Designing a minibinder for proteasome assembly chaperone 4

The site on proteasome assembly chaperone 4 from Anoplura poses a problem of mixed chemistry: its strands display aromatic and aliphatic side chains, while the adjoining loops carry several charges. A helical binder has to cover the oily surface without stranding charged groups away from water or a partner.

Target sequence: MDFNKEEIKINPSTIGVYTFTTNVAERQIKFEVLKFKDSIFVWIGEKHMRVFNDLSLSTLFPKTMEPIGTKIMGDQTNLTSSNIANKLSKKLSKPVYVSFNLVDDRLTVAVVNSKLAEEIKNNPQFF

Starting binder, 76 residues: SYIEKAFKVMERMIKKLEKDKGFLSKKRIKEIKEKYDEAKKTGNFESIMGFLLNTLIEKRSEKYLEMFLREISAVN

The two are predicted to dock like this:
Amino acid sequence: MDFNKEEIKINPSTIGVYTFTTNVAERQIKFEVLKFKDSIFVWIGEKHMRVFNDLSLSTLFPKTMEPIGTKIMGDQTNLTSSNIANKLSKKLSKPVYVSFNLVDDRLTVAVVNSKLAEEIKNNPQFF
Amino acid sequence: SYIEKAFKVMERMIKKLEKDKGFLSKKRIKEIKEKYDEAKKTGNFESIMGFLLNTLIEKRSEKYLEMFLREISAVN
Repeated sequence: MDFNKEEIKINPSTIGVYTFTTNVAERQIKFEVLKFKDSIFVWIGEKHMRVFNDLSLSTLFPKTMEPIGTKIMGDQTNLTSSNIANKLSKKLSKPVYVSFNLVDDRLTVAVVNSKLAEEIKNNPQFF
Repeated sequence: SYIEKAFKVMERMIKKLEKDKGFLSKKRIKEIKEKYDEAKKTGNFESIMGFLLNTLIEKRSEKYLEMFLREISAVN
């Protein structure tokens, strides 16, 4: 007999999920941070539009701790998620995956970077 | 060759998800398999990759999400 509910809470998996929002003009931007044992995944998009069209990974060179970003999925000419991942990877000293699913303009990216920095400063336990 | 490896990673993930009884509904597994088959016919690996990632995030499965991310990023 299947006891699953409409809310679909199936597994007692380890969840390091942290969610927050910010605004750019009149758009609400949502962040979802999943903390893994040795890496971080960040999804960034409009609060009410669940889209997954982009993914980058940044890792650090062992000796220099300089980040290297690689685009895994999405428009290869758009470096925004790779750049965000590089900044986060350097700041957090760990691999970072970033999925950036917003219209890519200068104001939006600046607000996204600022909000991430603020949240890392104020709530470091989730990164 | 890279595309073929990406589809193999996704196929392997789908098989793991199917064997993990109770994690995803039979309906969701069927939907994933249909999207995989469509993506393979059209060569649009990004559509099925995005669908799988979104599913794993919605289920908040650290285990499967981390495993999938690690495997798909290593396909180079």

All structures and outcomes here are computed, and none is measured in an experiment. Each round alters the best design so far, and its changes are carried forward only where stated. Changes are always to the binder, and target residues are identified as such.

How would binding shift if the binder took on valine in place of Glu66, tryptophan in place of Leu69 and phenylalanine in place of Ile72?

Prediction: It would likely weaken greatly. On helix 4, Leu69 nestles among target Phe36, Phe41, Leu55 and Tyr97, Glu66 leans on that same Phe36, and binder Ile72 grazes target Ile72. The variant cannot be placed reliably. Crowding by the new rings is plausible, but no single change can be blamed.

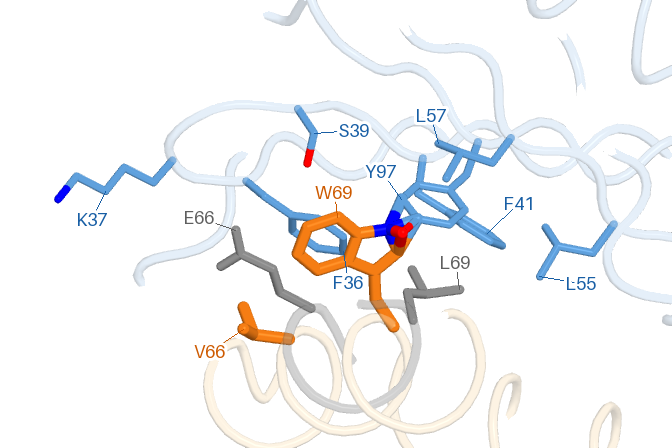
Tryptophan in place of Leu69 and valine in place of Glu66, with old side chains gray, new ones orange and target residues, including Phe36, Phe41 and Tyr97, blue. Each close-up shows one of several predicted models, with close polar atoms joined by dashes; the text counts only contacts that most of the models share.

What verdict would you give arginine in place of Glu62?

Prediction: Unfavourable; binding is expected to fall. Both side chains reach target Phe36 from helix 4, and binder Asn54 gains packing against target Arg50. The charge is reversed, but the contacts do not explain the decline.

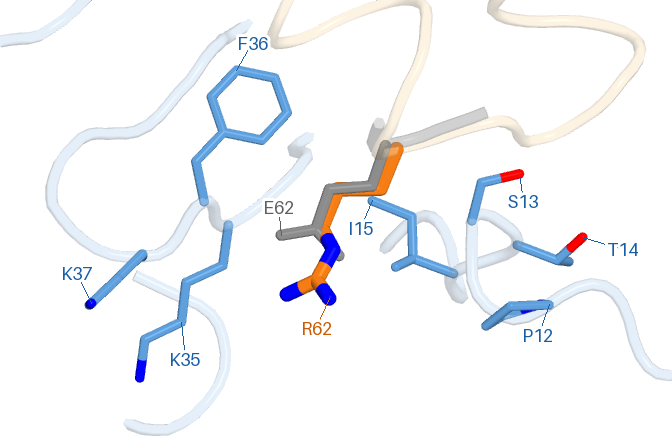
Arginine in place of Glu62, near target Ile15, Lys35, Phe36 and Lys37.

With aspartate in place of Leu53 and histidine in place of both Leu69 and Ile72, is binding stronger or weaker?

Prediction: Much weaker. Leu53, on helix 3, originally rests on target Phe52, while Leu69 sits in the target's aromatic cluster. No dependable binding arrangement emerges for the variant, perhaps because polar groups are costly to bury against such oily surfaces.

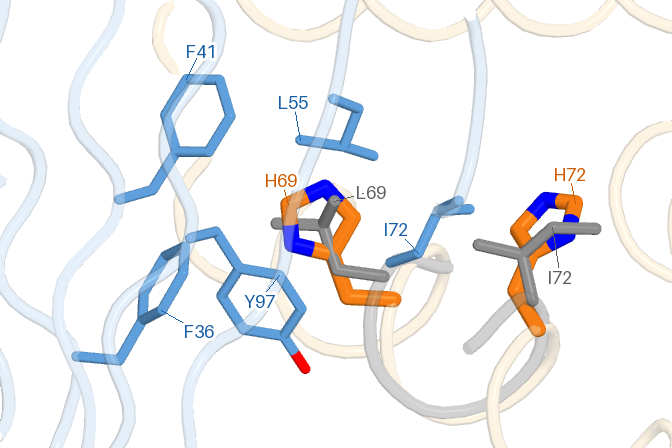
Histidine in place of Leu69 and Ile72, overlaid on the earlier design's pose beside target Phe36, Phe41 and Tyr97.

Is a variant with methionine in place of Phe23, valine in place of Asn54 and leucine in place of Ile72 the better binder?

Prediction: No, it is predicted to be worse. Val54, on helix 3, touches target Arg50 and Phe52 but lacks asparagine's hydrogen bond to that arginine, a loss its packing may not repay. Loop position 23 still has no lasting target contact, and position 72 remains marginal.

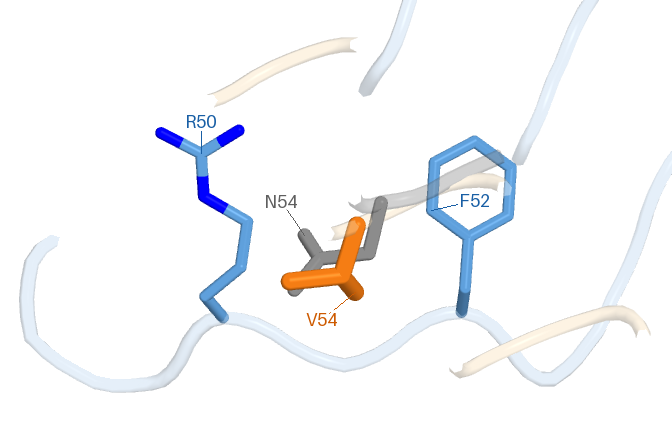
Valine in place of Asn54, with target Arg50 and Phe52.

How would binding respond to leucine in place of Phe23, arginine in place of Lys59 and arginine in place of Glu62?

Prediction: It would probably weaken sharply. Arg62 keeps target Phe36, adds target Ile15 and hydrogen-bonds to the backbone of target Lys35. Positions 23 and 59 have no regular target partner before or after, so the contacts leave this drop unexplained.

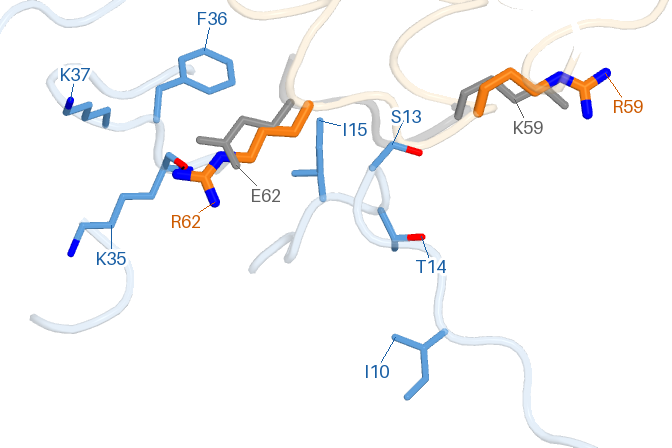
Arginine in place of Glu62 and Lys59, with target Ile15, Lys35 and Phe36.

What is your verdict on aspartate in place of Glu62?

Prediction: Unfavourable; modelled binding goes down. Aspartate keeps the charge but is one carbon shorter, losing target Phe36 and only brushing target Ile15. Negative charge alone seems insufficient here.

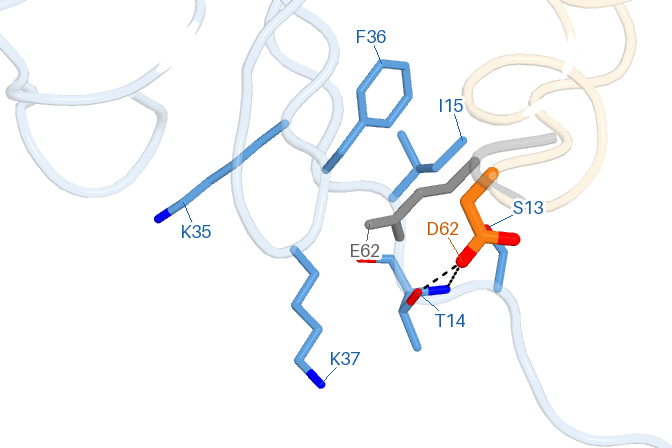
Aspartate in place of Glu62, near target Ile15 and Phe36.

Stronger or weaker: which fits tyrosine in place of Phe23, isoleucine in place of Leu69 and valine in place of Ile72?

Prediction: Weaker. Ile69 keeps its aromatic partners but loses target Leu55, Val72 meets target Phe52 and Leu55, and Tyr23 finds no stable partner. The binder moves, and its Glu46 leaves target Met73 and Gly74 for target Val51 and Phe52. Side chains that branch close to the backbone may seat helix 4 less well.

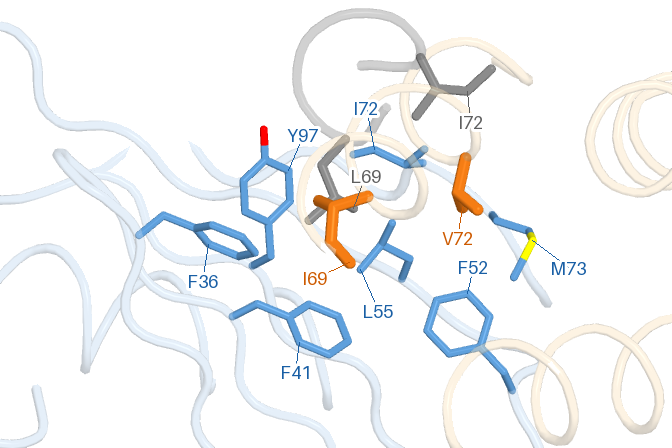
Isoleucine in place of Leu69 and valine in place of Ile72, with target Phe41, Phe52 and Leu55.

Does serine in place of Asn76 make a better binder?

Prediction: Yes, it is predicted to be better. At the binder's tail, asparagine only skims target Thr70, whereas serine settles against target Ile72. The smaller side chain may fit more easily beside this strand. Ser76 is carried forward.

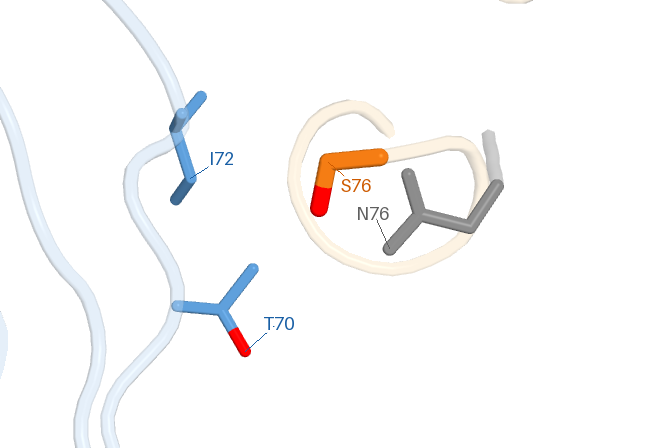
Serine in place of Asn76, with target Thr70 and Ile72.

How would binding shift with proline in place of Glu62?

Prediction: It would likely weaken greatly. In the best design so far, Glu62 touches target Ile15 and Phe36, and proline keeps only the former. Binder Asn54 also loses its hydrogen bond to target Arg50, and Ser76 leaves target Ile72, suggesting that the disturbance spreads.

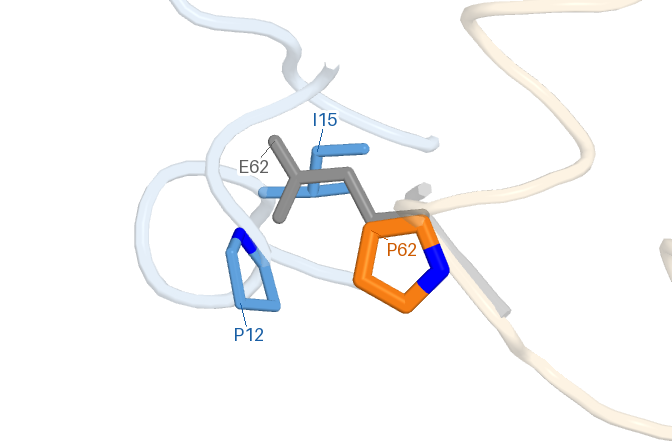
Proline in place of Glu62, with the old binder overlaid on the new pose beside target Pro12 and Ile15.

How would you judge aspartate in place of Glu66?

Prediction: Very unfavourable; computed binding falls steeply. Glutamate lies against target Phe36, while aspartate hardly reaches that ring or target Ser39. With charge unchanged, the lost length is the likely cause.

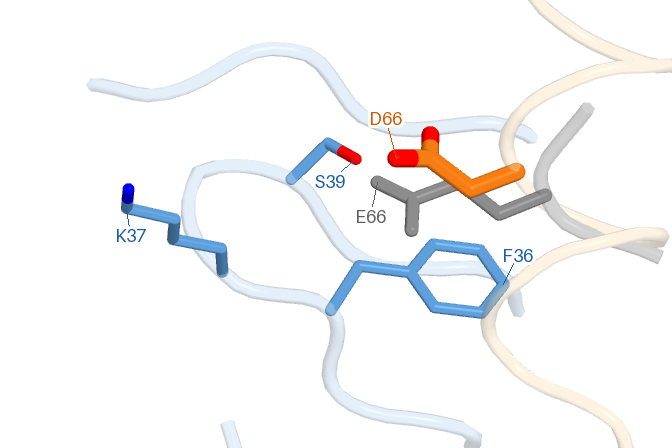
Aspartate in place of Glu66, with target Phe36, Lys37 and Ser39.

Is binding stronger or weaker with alanine in place of Leu53?

Prediction: Weaker. Alanine still touches target Phe52, but binder Asn54 loses its hydrogen bond to target Arg50, and Glu62 parts from target Ile15. These losses may outweigh the packing that helix 4 gains on target Phe41 and Leu55.

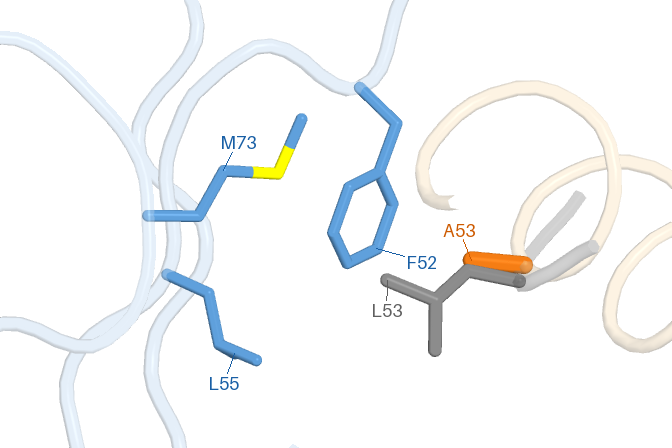
Alanine in place of Leu53, with target Phe52, Leu55 and Met73.

Is the variant with glycine in place of Leu65 the better binder?

Prediction: No, it is predicted to be far worse. Leucine presses on target Phe36, which glycine scarcely reaches, and binder Ile57 trades target Phe52 for Leu34. Glycine removes hydrophobic surface and may also loosen helix 4.

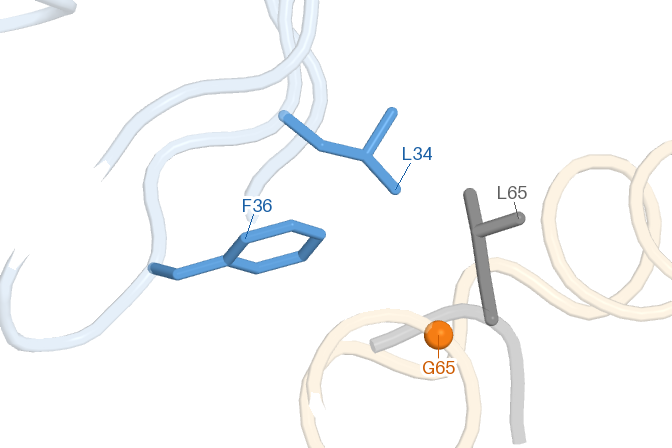
Glycine in place of Leu65, with target Leu34 and Phe36.

What would happen to binding with leucine in place of Tyr2?

Prediction: It would probably weaken markedly. From helix 1, tyrosine hydrogen-bonds to the backbone of target Ile72. Leucine has no hydroxyl and holds no lasting contact, and binder Asn54's bond to target Arg50 also disappears. Tyr2 appears to pin this side of the interface.

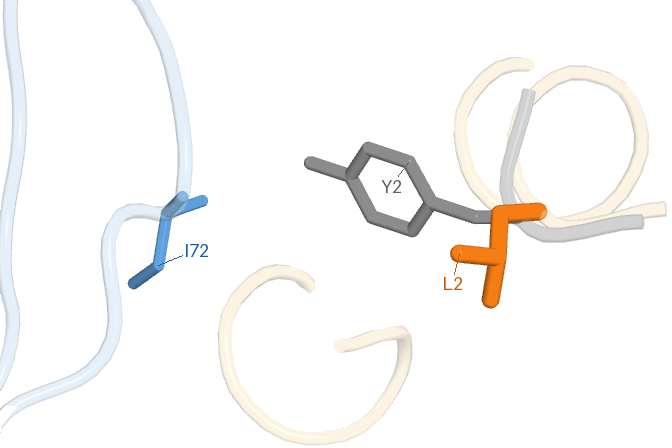
Leucine in place of Tyr2, with target Ile72.

What verdict would you give leucine in place of Asn54, proline in place of Glu62 and alanine in place of Ser73?

Prediction: Favourable; binding is expected to rise. Leu54 gives up a hydrogen bond but spreads across target Arg50, Val51 and Phe52. Nearby, binder Ile57 reaches target Trp43, and Glu58 forms a salt bridge with target Arg50. Pro62 this time keeps both target Ile15 and Phe36, while Ala73, on helix 4, meets target Ile72 more lightly than serine does. Better seating of helix 3 may explain the gain, though credit belongs to the set. All three changes are carried forward.

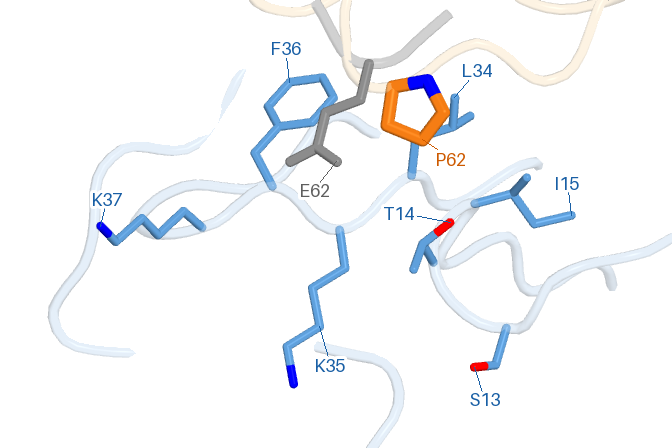
Proline in place of Glu62, near target Ile15, Leu34 and Phe36.

Which word suits binding with alanine in place of Leu54: stronger or weaker?

Prediction: Far weaker. Alanine retains target Phe52 but loses target Arg50 and Val51. Binder Ile57 leaves target Trp43, and Arg60 loses its salt bridge to target Glu32. Leucine's reach apparently supports contacts beyond its own.

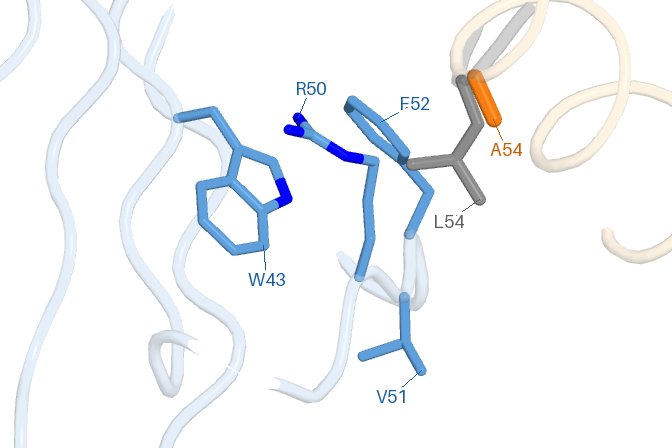
Alanine in place of Leu54, with target Trp43, Arg50, Val51 and Phe52.

On the best design so far, does alanine in place of Leu53 give a better binder?

Prediction: Yes, it is predicted to be better. Alanine keeps target Phe52, binder Arg60 gains target Thr14, and Glu66 hydrogen-bonds to the backbone of target Lys37, although Leu69 loses target Leu55. The same change is unfavourable in the earlier round, so context matters: perhaps neighbouring Leu54 now supplies enough bulk. Ala53 is carried forward.

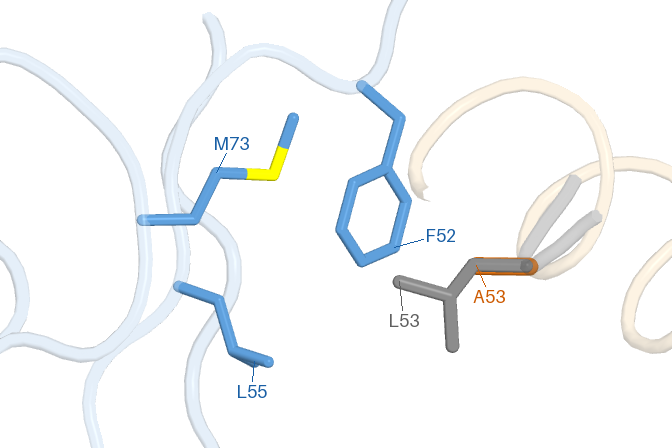
Alanine in place of Leu53, beside target Phe52, Leu55 and Met73.

How would binding shift with lysine in place of Tyr2, threonine in place of Glu46 and proline in place of Glu66?

Prediction: It would likely weaken greatly. The original residues hydrogen-bond to the target backbone at Ile72, Gly74 and Lys37 respectively, and no replacement does. Thr46 still touches target Met73 and Pro66 target Phe36, but the binder moves and Glu58's salt bridge breaks. The lost bonds may act together, and proline may distort helix 4.

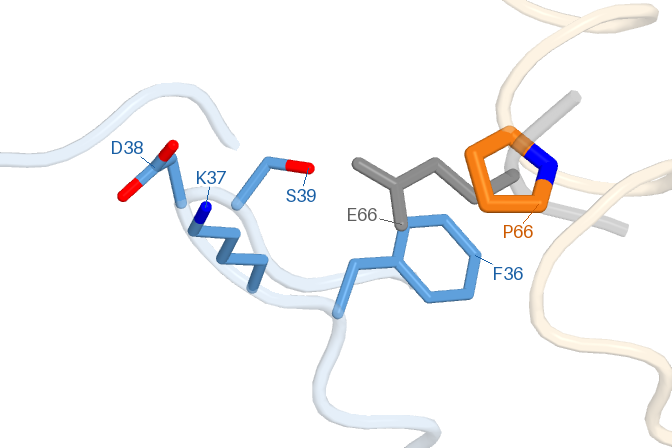
Proline in place of Glu66, with target Phe36, Lys37, Asp38 and Ser39.

The best design overall carries Ala53, Leu54, Pro62, Ala73 and Ser76. Its interface is modelled with confidence, and it is predicted to bind far better than the start.

Final sequence: SYIEKAFKVMERMIKKLEKDKGFLSKKRIKEIKEKYDEAKKTGNFESIMGFLALTLIEKRSPKYLEMFLREIAAVS

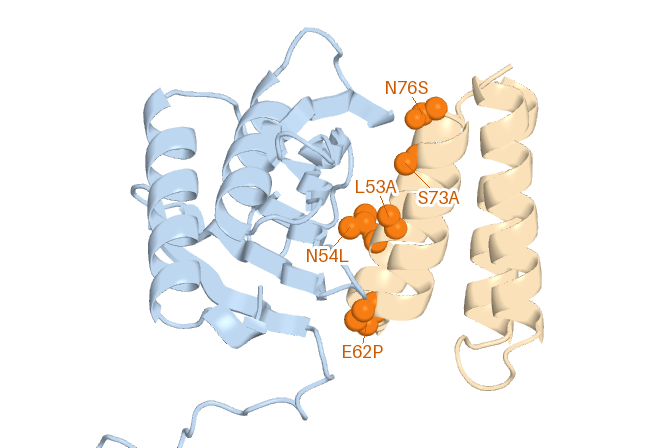
The final complex, with the target pale blue, the binder pale orange and side chains that differ from the start as orange spheres.

For this target, the predictions favour aliphatic side chains over its aromatic rings: binder Leu65 and Leu69 on target Phe36 and Phe41, and binder Leu54 and Ile57 around target Phe52. They also favour polar residues with enough reach, notably binder Tyr2 and Glu66, which bond to the target backbone, as does Glu46. Binder Glu58 and Arg60 pair with target Arg50 and Glu32, though neither is tested directly, and a small serine suits the tail.

The predictions discourage shortening binder positions 54, 65 or 66, and putting arginine or aspartate at 62. Every variant replacing Leu69 fares worse, though always alongside other changes. Ala53 and Pro62 are favoured only in designs that also carry Leu54 and Ala73, so each should be judged with the rest of the interface.